# Side-chain swaps in a nanobody against a copper ion binding protein

A glutamate on one strand of the target, a copper ion binding protein, is the landmark of this site: several residues of the starting nanobody's CDR2 loop gather around it. Beside it lies an alanine-rich helix bearing a lysine and an aspartate.

Target sequence: MTQSVSSTVLLSVDGMGCGSCVAKIEKTANAVEGVSTVSVDLAKKQASIGFSAPADAAAIAKAIDAAGYETKILG

Starting nanobody: QVQLQESGGGLVQPGGSLRLSCAASGFTVRNAALSWVRQAPGEGREWVSYISRFYGNTYYARSVKGRFTIARDNVKNTLYLLMDSLKSDDTAVYYCARETPPADGYGIDTHWGQGTQVTVSS

Modelled complex:
Amino acid sequence: MTQSVSSTVLLSVDGMGCGSCVAKIEKTANAVEGVSTVSVDLAKKQASIGFSAPADAAAIAKAIDAAGYETKILG
Amino acid sequence: QVQLQESGGGLVQPGGSLRLSCAASGFTVRNAALSWVRQAPGEGREWVSYISRFYGNTYYARSVKGRFTIARDNVKNTLYLLMDSLKSDDTAVYYCARETPPADGYGIDTHWGQGTQVTVSS
């Protein structure tokens, strides 16, 4: 079962070294209002995040960065 | 003890400019994740801008991108918000904030300043 997703952003996420880091990133991203899907690729150190209003790419990146994982918007 | 003290607010006409300052004590701004957040009368707090702790990556809310600039001065231990092309919709109390991950949990701990009033009125 999938929810409607209006937008997707790909982030690089620095500081990600283990499975427990994946879980923290997922919880942090999912806490942002409007985020519906989070997919973390540990090998690439990237996260793909599906979202709709009120979320936007900058708010998602900021939340993960503030949680301790230096973040850059890739696209 | 961590303290944040905002200044530089005031009354300005639409199209005008202001620079807000946030003097920090008890920590260094060089290694801190810092943000500006504003609250208009009768509304909740709205995130405005953010600068990352290590690389200095900057992020802006859509409503202010291209008009506002966040910067820090490591010598003066001060965070700035340079505001250009001000609109009446920018009228709010502006707070600076330090954002830190909690030691043993998820989420973000936020330490707030006292705020400085910006009023944009013709």

All structures and binding changes described here are computed predictions, not laboratory measurements. Residues are numbered sequentially along each chain, not by an antibody scheme. Each design is built on, and compared with, the parent sequence, meaning the best design up to that point.

## Tyr55Lys

Tyr55 in CDR2 hydrogen-bonds to target Asp14 and rests against target Glu70, to which its backbone also bonds. In silico, the swap to lysine should leave affinity about the same. Lys55 forms a salt bridge with Glu70, which may compensate for the lost hydrogen bonds. Tyrosine stays.

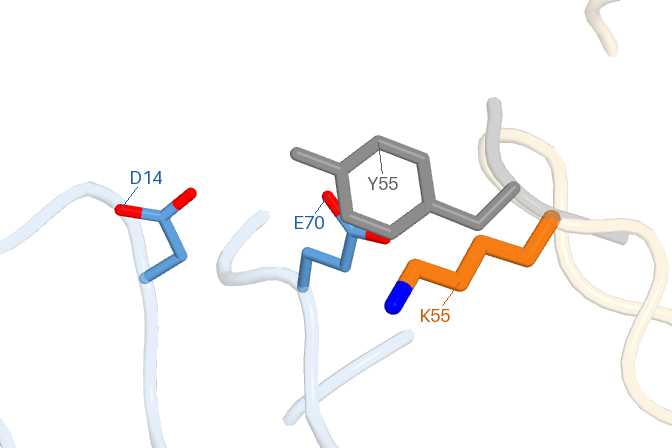
Tyr55Lys, with the old side chain in gray, the new one in orange, and target Asp14 and Glu70 in blue. Only one of the repeated predictions is pictured each time, with dashes for its possible hydrogen bonds; a bond that most other predictions lack is treated as absent in the text.

## Ser52His

Ser52 in CDR2 also hydrogen-bonds to target Glu70. By the model's reckoning, the histidine variant is a weaker binder than the parent sequence. No reliable pose emerges, but a ring probably fits poorly where a small hydroxyl reaches the glutamate.

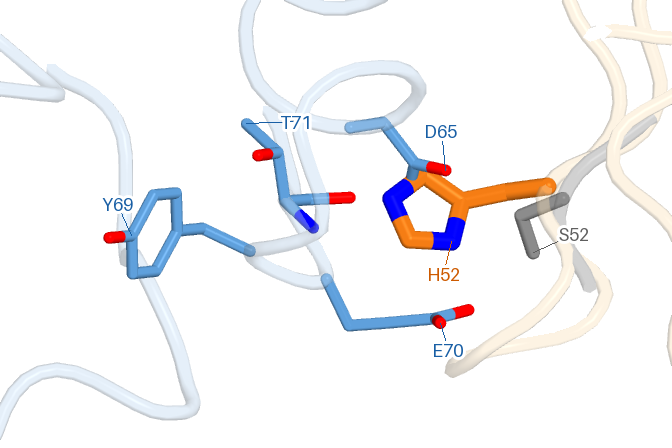
Ser52His laid onto the parent's pose, with target Asp65, Tyr69, Glu70 and Thr71.

## Tyr59Ala

Tyr59 in CDR2 lies against target Ala58, Ala61 and Ile73 and hydrogen-bonds to the backbone of target Thr71. In the alanine variant, predicted recognition of the target is poorer. The complex cannot be placed with confidence; presumably a methyl group leaves the surface between helix and strand uncovered.

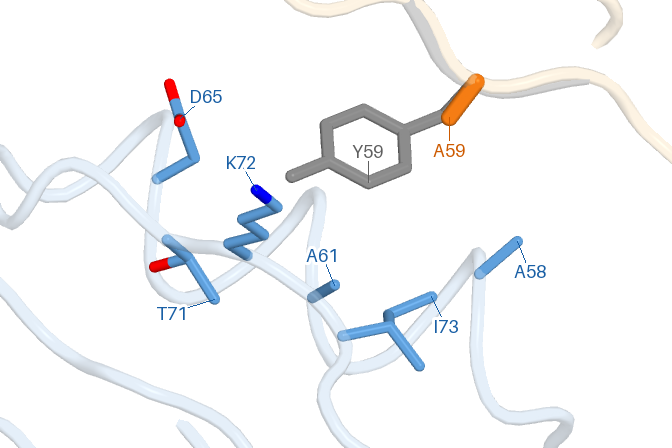
Tyr59Ala laid onto the parent's pose, with target residues including Ala58, Ala61, Thr71 and Ile73.

## Arg53Leu

Arg53 in CDR2 only grazes target Asp65, Ala66, Gly68 and Glu70. The computed effect of leucine here is unfavorable for binding. The variant's pose is uncertain, and such faint contacts do not explain the loss, although a positive charge may be useful near two carboxylates.

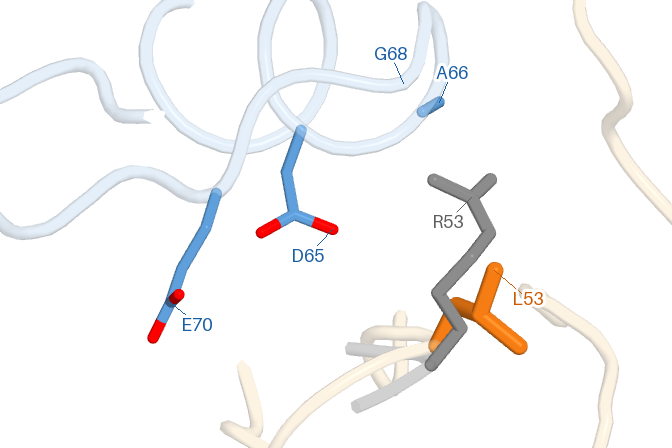
Arg53Leu beside target Asp65, Ala66, Gly68 and Glu70.

## Tyr59Phe + Ile108Val

This design removes the hydroxyl of Tyr59, which bonds to target Thr71, and shortens CDR3 Ile108, which touches target Ala66. Under the two swaps, predicted affinity moves upward, and both enter the parent sequence. Phe59 gives up target Ala58 and the hydrogen bond and sits against Ala61, Asp65 and Ile73, while Val108 still reaches Ala66. The untethered ring may settle better, but this design alone cannot assign the credit.

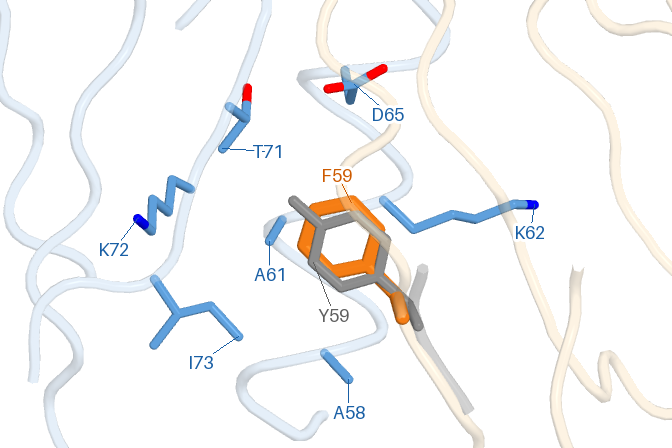
Tyr59Phe among target residues including Ala58, Ala61, Asp65, Thr71 and Ile73.

## Phe59His

Histidine replaces the phenyl ring that covers target Ala61, Asp65 and Ile73. Binding is predicted to be impaired. There is no dependable pose to inspect, but a smaller, more polar ring is likely a poor match for alanine and isoleucine side chains.

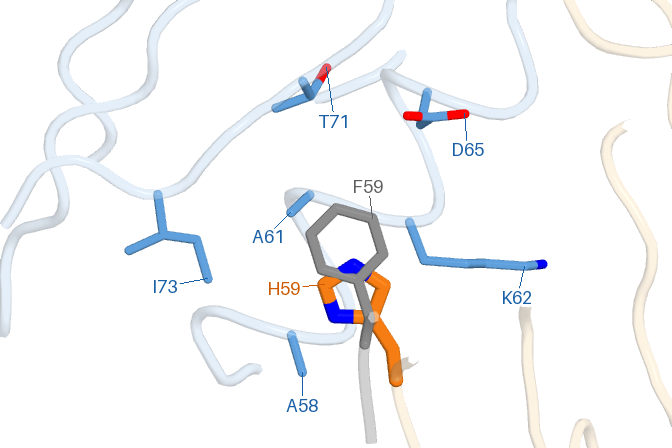
Phe59His with target residues including Ala61, Asp65 and Ile73.

## Glu99Ile

Glu99 in CDR3 forms a salt bridge with target Lys62. In silico, the swap to isoleucine should raise affinity, and it is carried forward. Ile99 leans on target Ala66, and framework Trp47 gains a contact with target Ala59. Salt bridges often barely repay the cost of stripping water from their charges, so nonpolar packing may be worth more here.

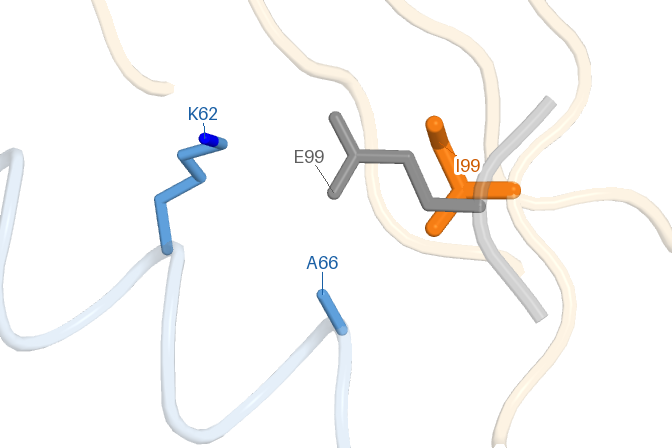
Glu99Ile beside target Lys62 and Ala66.

## Pro102Ala

Pro102 in CDR3 brushes target Lys24 and Ala67. By the model's reckoning, the alanine variant is about as good a binder as the parent sequence, which is retained. Ala102 makes no persistent contact, binder Asn57 loses its packing with target Lys72, and binder Pro101 loses target Gly68. The proline appears to be peripheral.

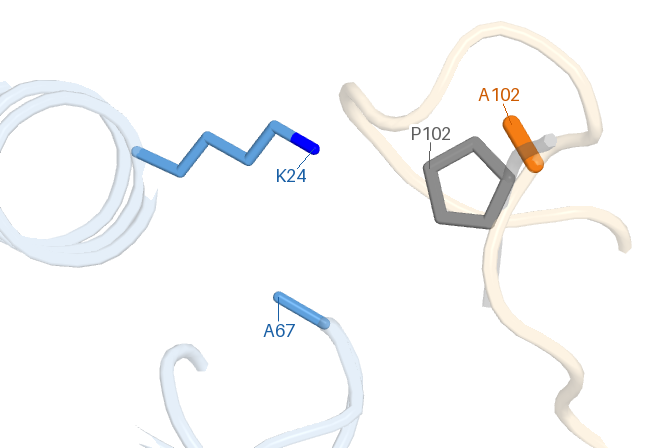
Pro102Ala near target Lys24 and Ala67.

## Phe59Trp + Ile99Val

Binder Phe59 now touches target Ala61, Lys62, Asp65 and Ile73, and binder Ile99 touches target Ala66. With the first enlarged and the second shortened, predicted recognition is far poorer than in the parent sequence. The model finds no convincing arrangement. The indole may be too bulky or the valine too short, and the two effects cannot be separated.

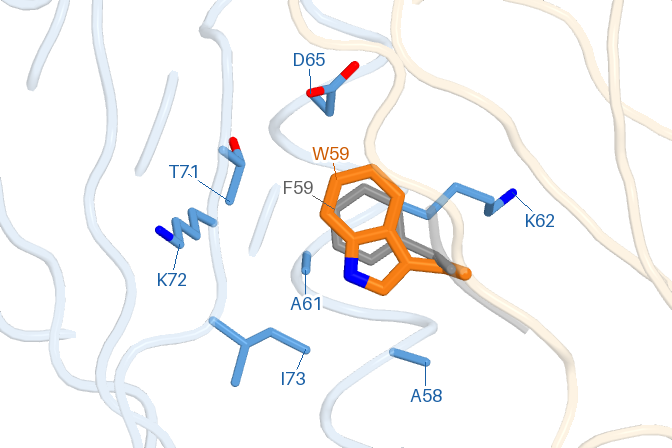
Phe59Trp among target residues including Ala61, Lys62, Asp65 and Ile73.

## Asn57Ser + Phe59Tyr

Asn57 in CDR2 bonds to the backbone of target Thr71 and lies against Lys72, next to the patch covered by binder Phe59. The computed effect of swapping both is unfavorable. Tyr59 recovers target Ala58 and its bond to Thr71 but loses Asp65, while Ser57 scarcely reaches Thr71. Either swap could be responsible.

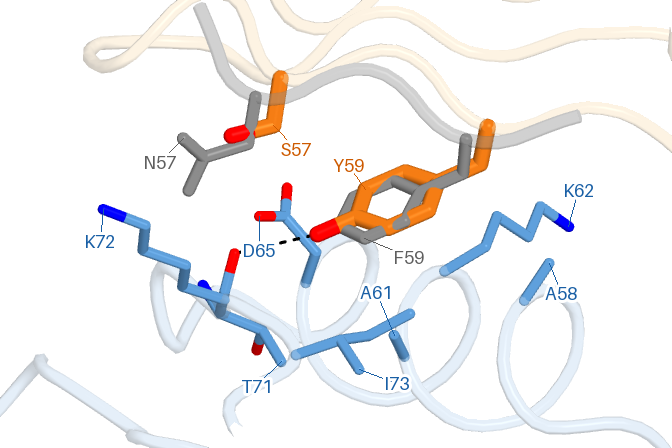
Asn57Ser + Phe59Tyr with target residues including Ala58, Asp65, Thr71 and Lys72.

## Gly56Asp

Gly56 in CDR2 makes only glancing contact with target Glu70. Under the swap to aspartate, modelled affinity moves upward, and this design becomes the parent sequence. The new residue is equally marginal to Glu70, and binder Tyr55 loses its hydrogen bond to target Asp14. The contacts do not explain the gain; an effect on loop shape is one possibility.

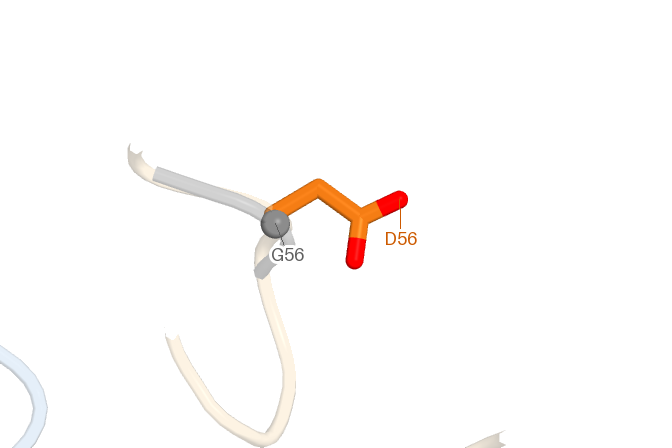
Gly56Asp in the binder, with no target residue close enough to be drawn.

## Phe59Tyr

This swap alone returns a hydroxyl to the ring that covers target Ala61, Lys62, Asp65 and Ile73. Binding is expected to be impaired. Tyr59 again bonds to the backbone of target Thr71 and trades Asp65 for Ala58. The comparison isolates the preference for phenylalanine, and suggests that the hydrogen bond does not pay for shifting the ring and burying a polar group.

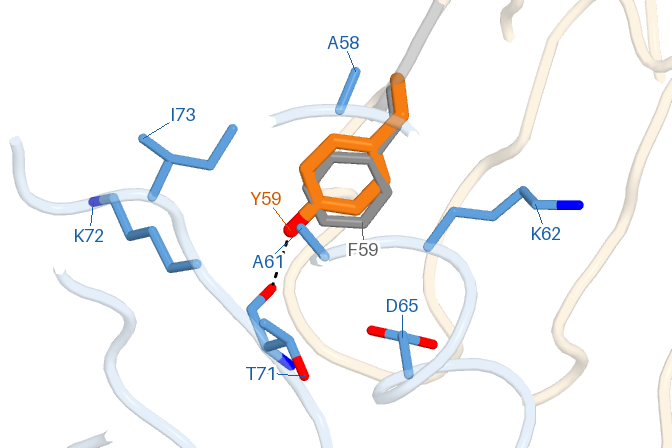
Phe59Tyr with target residues including Ala58, Ala61, Asp65 and Thr71.

## Phe54Ile + Gly105Asp

Phe54 in CDR2 rests on target Glu70 and bonds to it through the backbone, while the backbone of CDR3 Gly105 bonds to target Lys24. In silico, the paired swaps should not appreciably alter affinity, and neither is kept. Ile54 preserves both contacts, Asp105 only skims Lys24, and binder Arg53 gains a backbone bond to Glu70. Loss and gain may cancel.

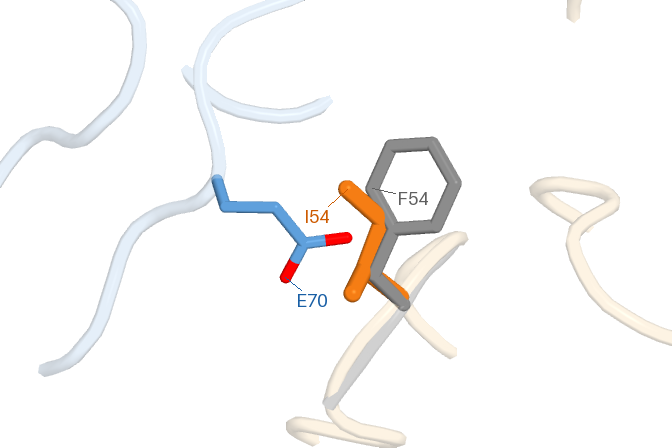
Phe54Ile beside target Glu70.

## Asn57Ser

Here Asn57, which bonds to the backbone of target Thr71 and touches Lys72, is shortened on its own. By the model's reckoning, the variant is a far weaker binder than the parent sequence. Ser57 keeps only a trace of contact with either residue, so it is probably too short to fasten the loop to the target strand.

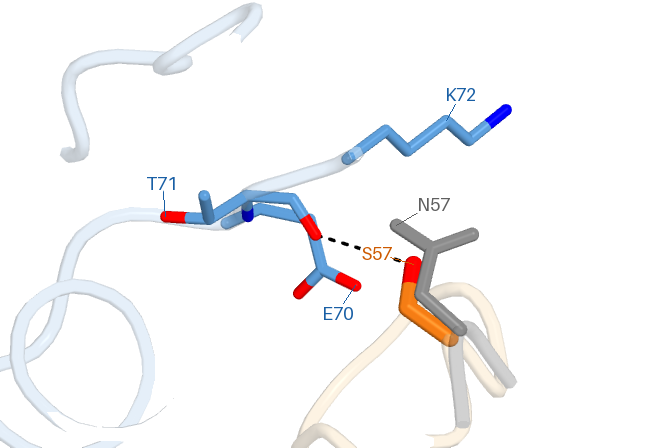
Asn57Ser beside target Glu70, Thr71 and Lys72.

## Tyr106Phe

Tyr106 in CDR3 lies along target Lys24 and Lys27. In the phenylalanine variant, predicted recognition roughly equals that of the parent sequence, which stands. Phe106 touches both lysines, suggesting that the ring makes this contact with little help from the hydroxyl.

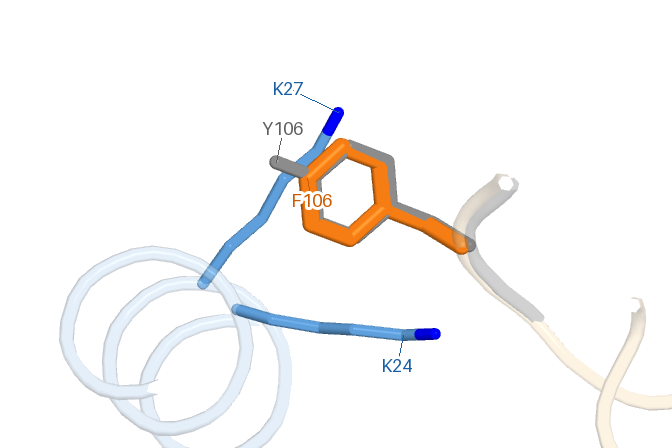
Tyr106Phe against target Lys24 and Lys27.

## Tyr50Trp

Tyr50 in CDR2 covers target Lys62, Asp65 and Ala66, and hydrogen-bonds to Asp65 and the backbone of Ala66. The computed effect of tryptophan is strongly unfavorable. No trustworthy pose results, but the indole probably crowds the helix and cannot reproduce the hydroxyl's bonding.

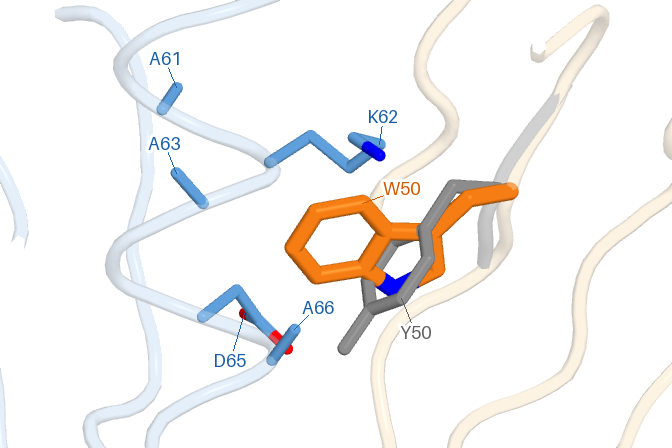
Tyr50Trp laid onto the parent's pose, with target residues including Lys62, Asp65 and Ala66.

## Phe59Lys

A flexible, charged chain replaces the ring over target Ala61, Lys62, Asp65 and Ile73. Under this swap, predicted affinity moves sharply downward. The binding geometry is unresolved. Although Asp65 offers a possible partner, burying a positive charge near target Lys62 and losing the ring likely cost much more.

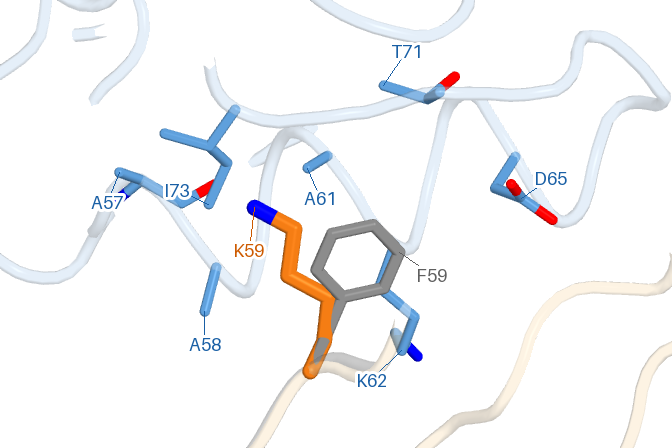
Phe59Lys laid onto the parent's pose, with target residues including Ala61, Lys62, Asp65 and Ile73.

## Phe59Leu

Leucine, nonpolar but branched, replaces Phe59 on the same target patch. Binding is predicted to be severely impaired. Leu59 touches target Ala58, Ala61, Lys62 and Ile73 but not Asp65. Binder Trp47 loses target Ala59, while binder Tyr55 regains its bond to target Asp14. Hydrophobicity alone seems insufficient, and the series as a whole points to a flat, nonpolar ring of phenyl size.

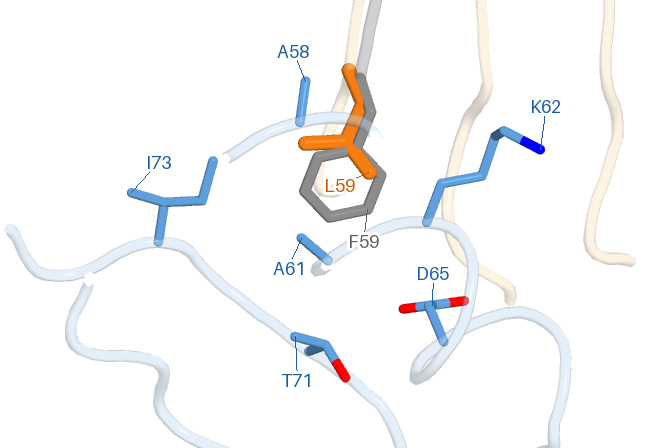
Phe59Leu among target residues including Ala58, Ala61, Lys62, Asp65 and Ile73.

## What the target asks of a binder

The best design carries Gly56Asp + Tyr59Phe + Glu99Ile + Ile108Val. It is predicted to bind far better than the starting nanobody, although confidence in its modelled interface is only moderate.

Final sequence: QVQLQESGGGLVQPGGSLRLSCAASGFTVRNAALSWVRQAPGEGREWVSYISRFYDNTFYARSVKGRFTIARDNVKNTLYLLMDSLKSDDTAVYYCARITPPADGYGVDTHWGQGTQVTVSS

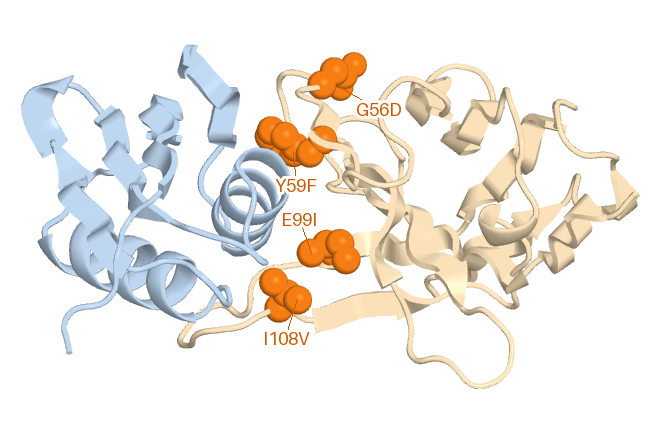
The whole final complex, with the target in pale blue, the binder in pale orange and the side chains that differ from the start as orange spheres.

The predictions favor an interface carried by CDR2. They prefer phenylalanine at binder position 59, between the target's helix and strand, and tyrosine at 50, bonding to target Asp65 and Ala66. Along the strand they favor asparagine at 57, long enough to reach the backbone of target Thr71, and a small serine at 52 beside target Glu70. Arginine at binder position 53 and aspartate at 56 are also preferred, for reasons the contacts leave unclear.

In CDR3, the predictions favor nonpolar isoleucine at 99 against target Ala66 over a salt bridge to target Lys62. Valine at 108 touches the same alanine, but its own contribution is untested. The swaps at binder positions 55, 102 and 106, and the pair at 54 and 105, are tolerated without predicted gain.

The predictions argue against extra bulk at 50 or 52, a shorter side chain at 57, and small, aliphatic, polar or charged residues at 59. Tryptophan there is also suspect, though it appears only in a double swap. On this surface, an added hydrogen bond or salt bridge is no guarantee of better predicted binding, and the fit of the side chain can matter more.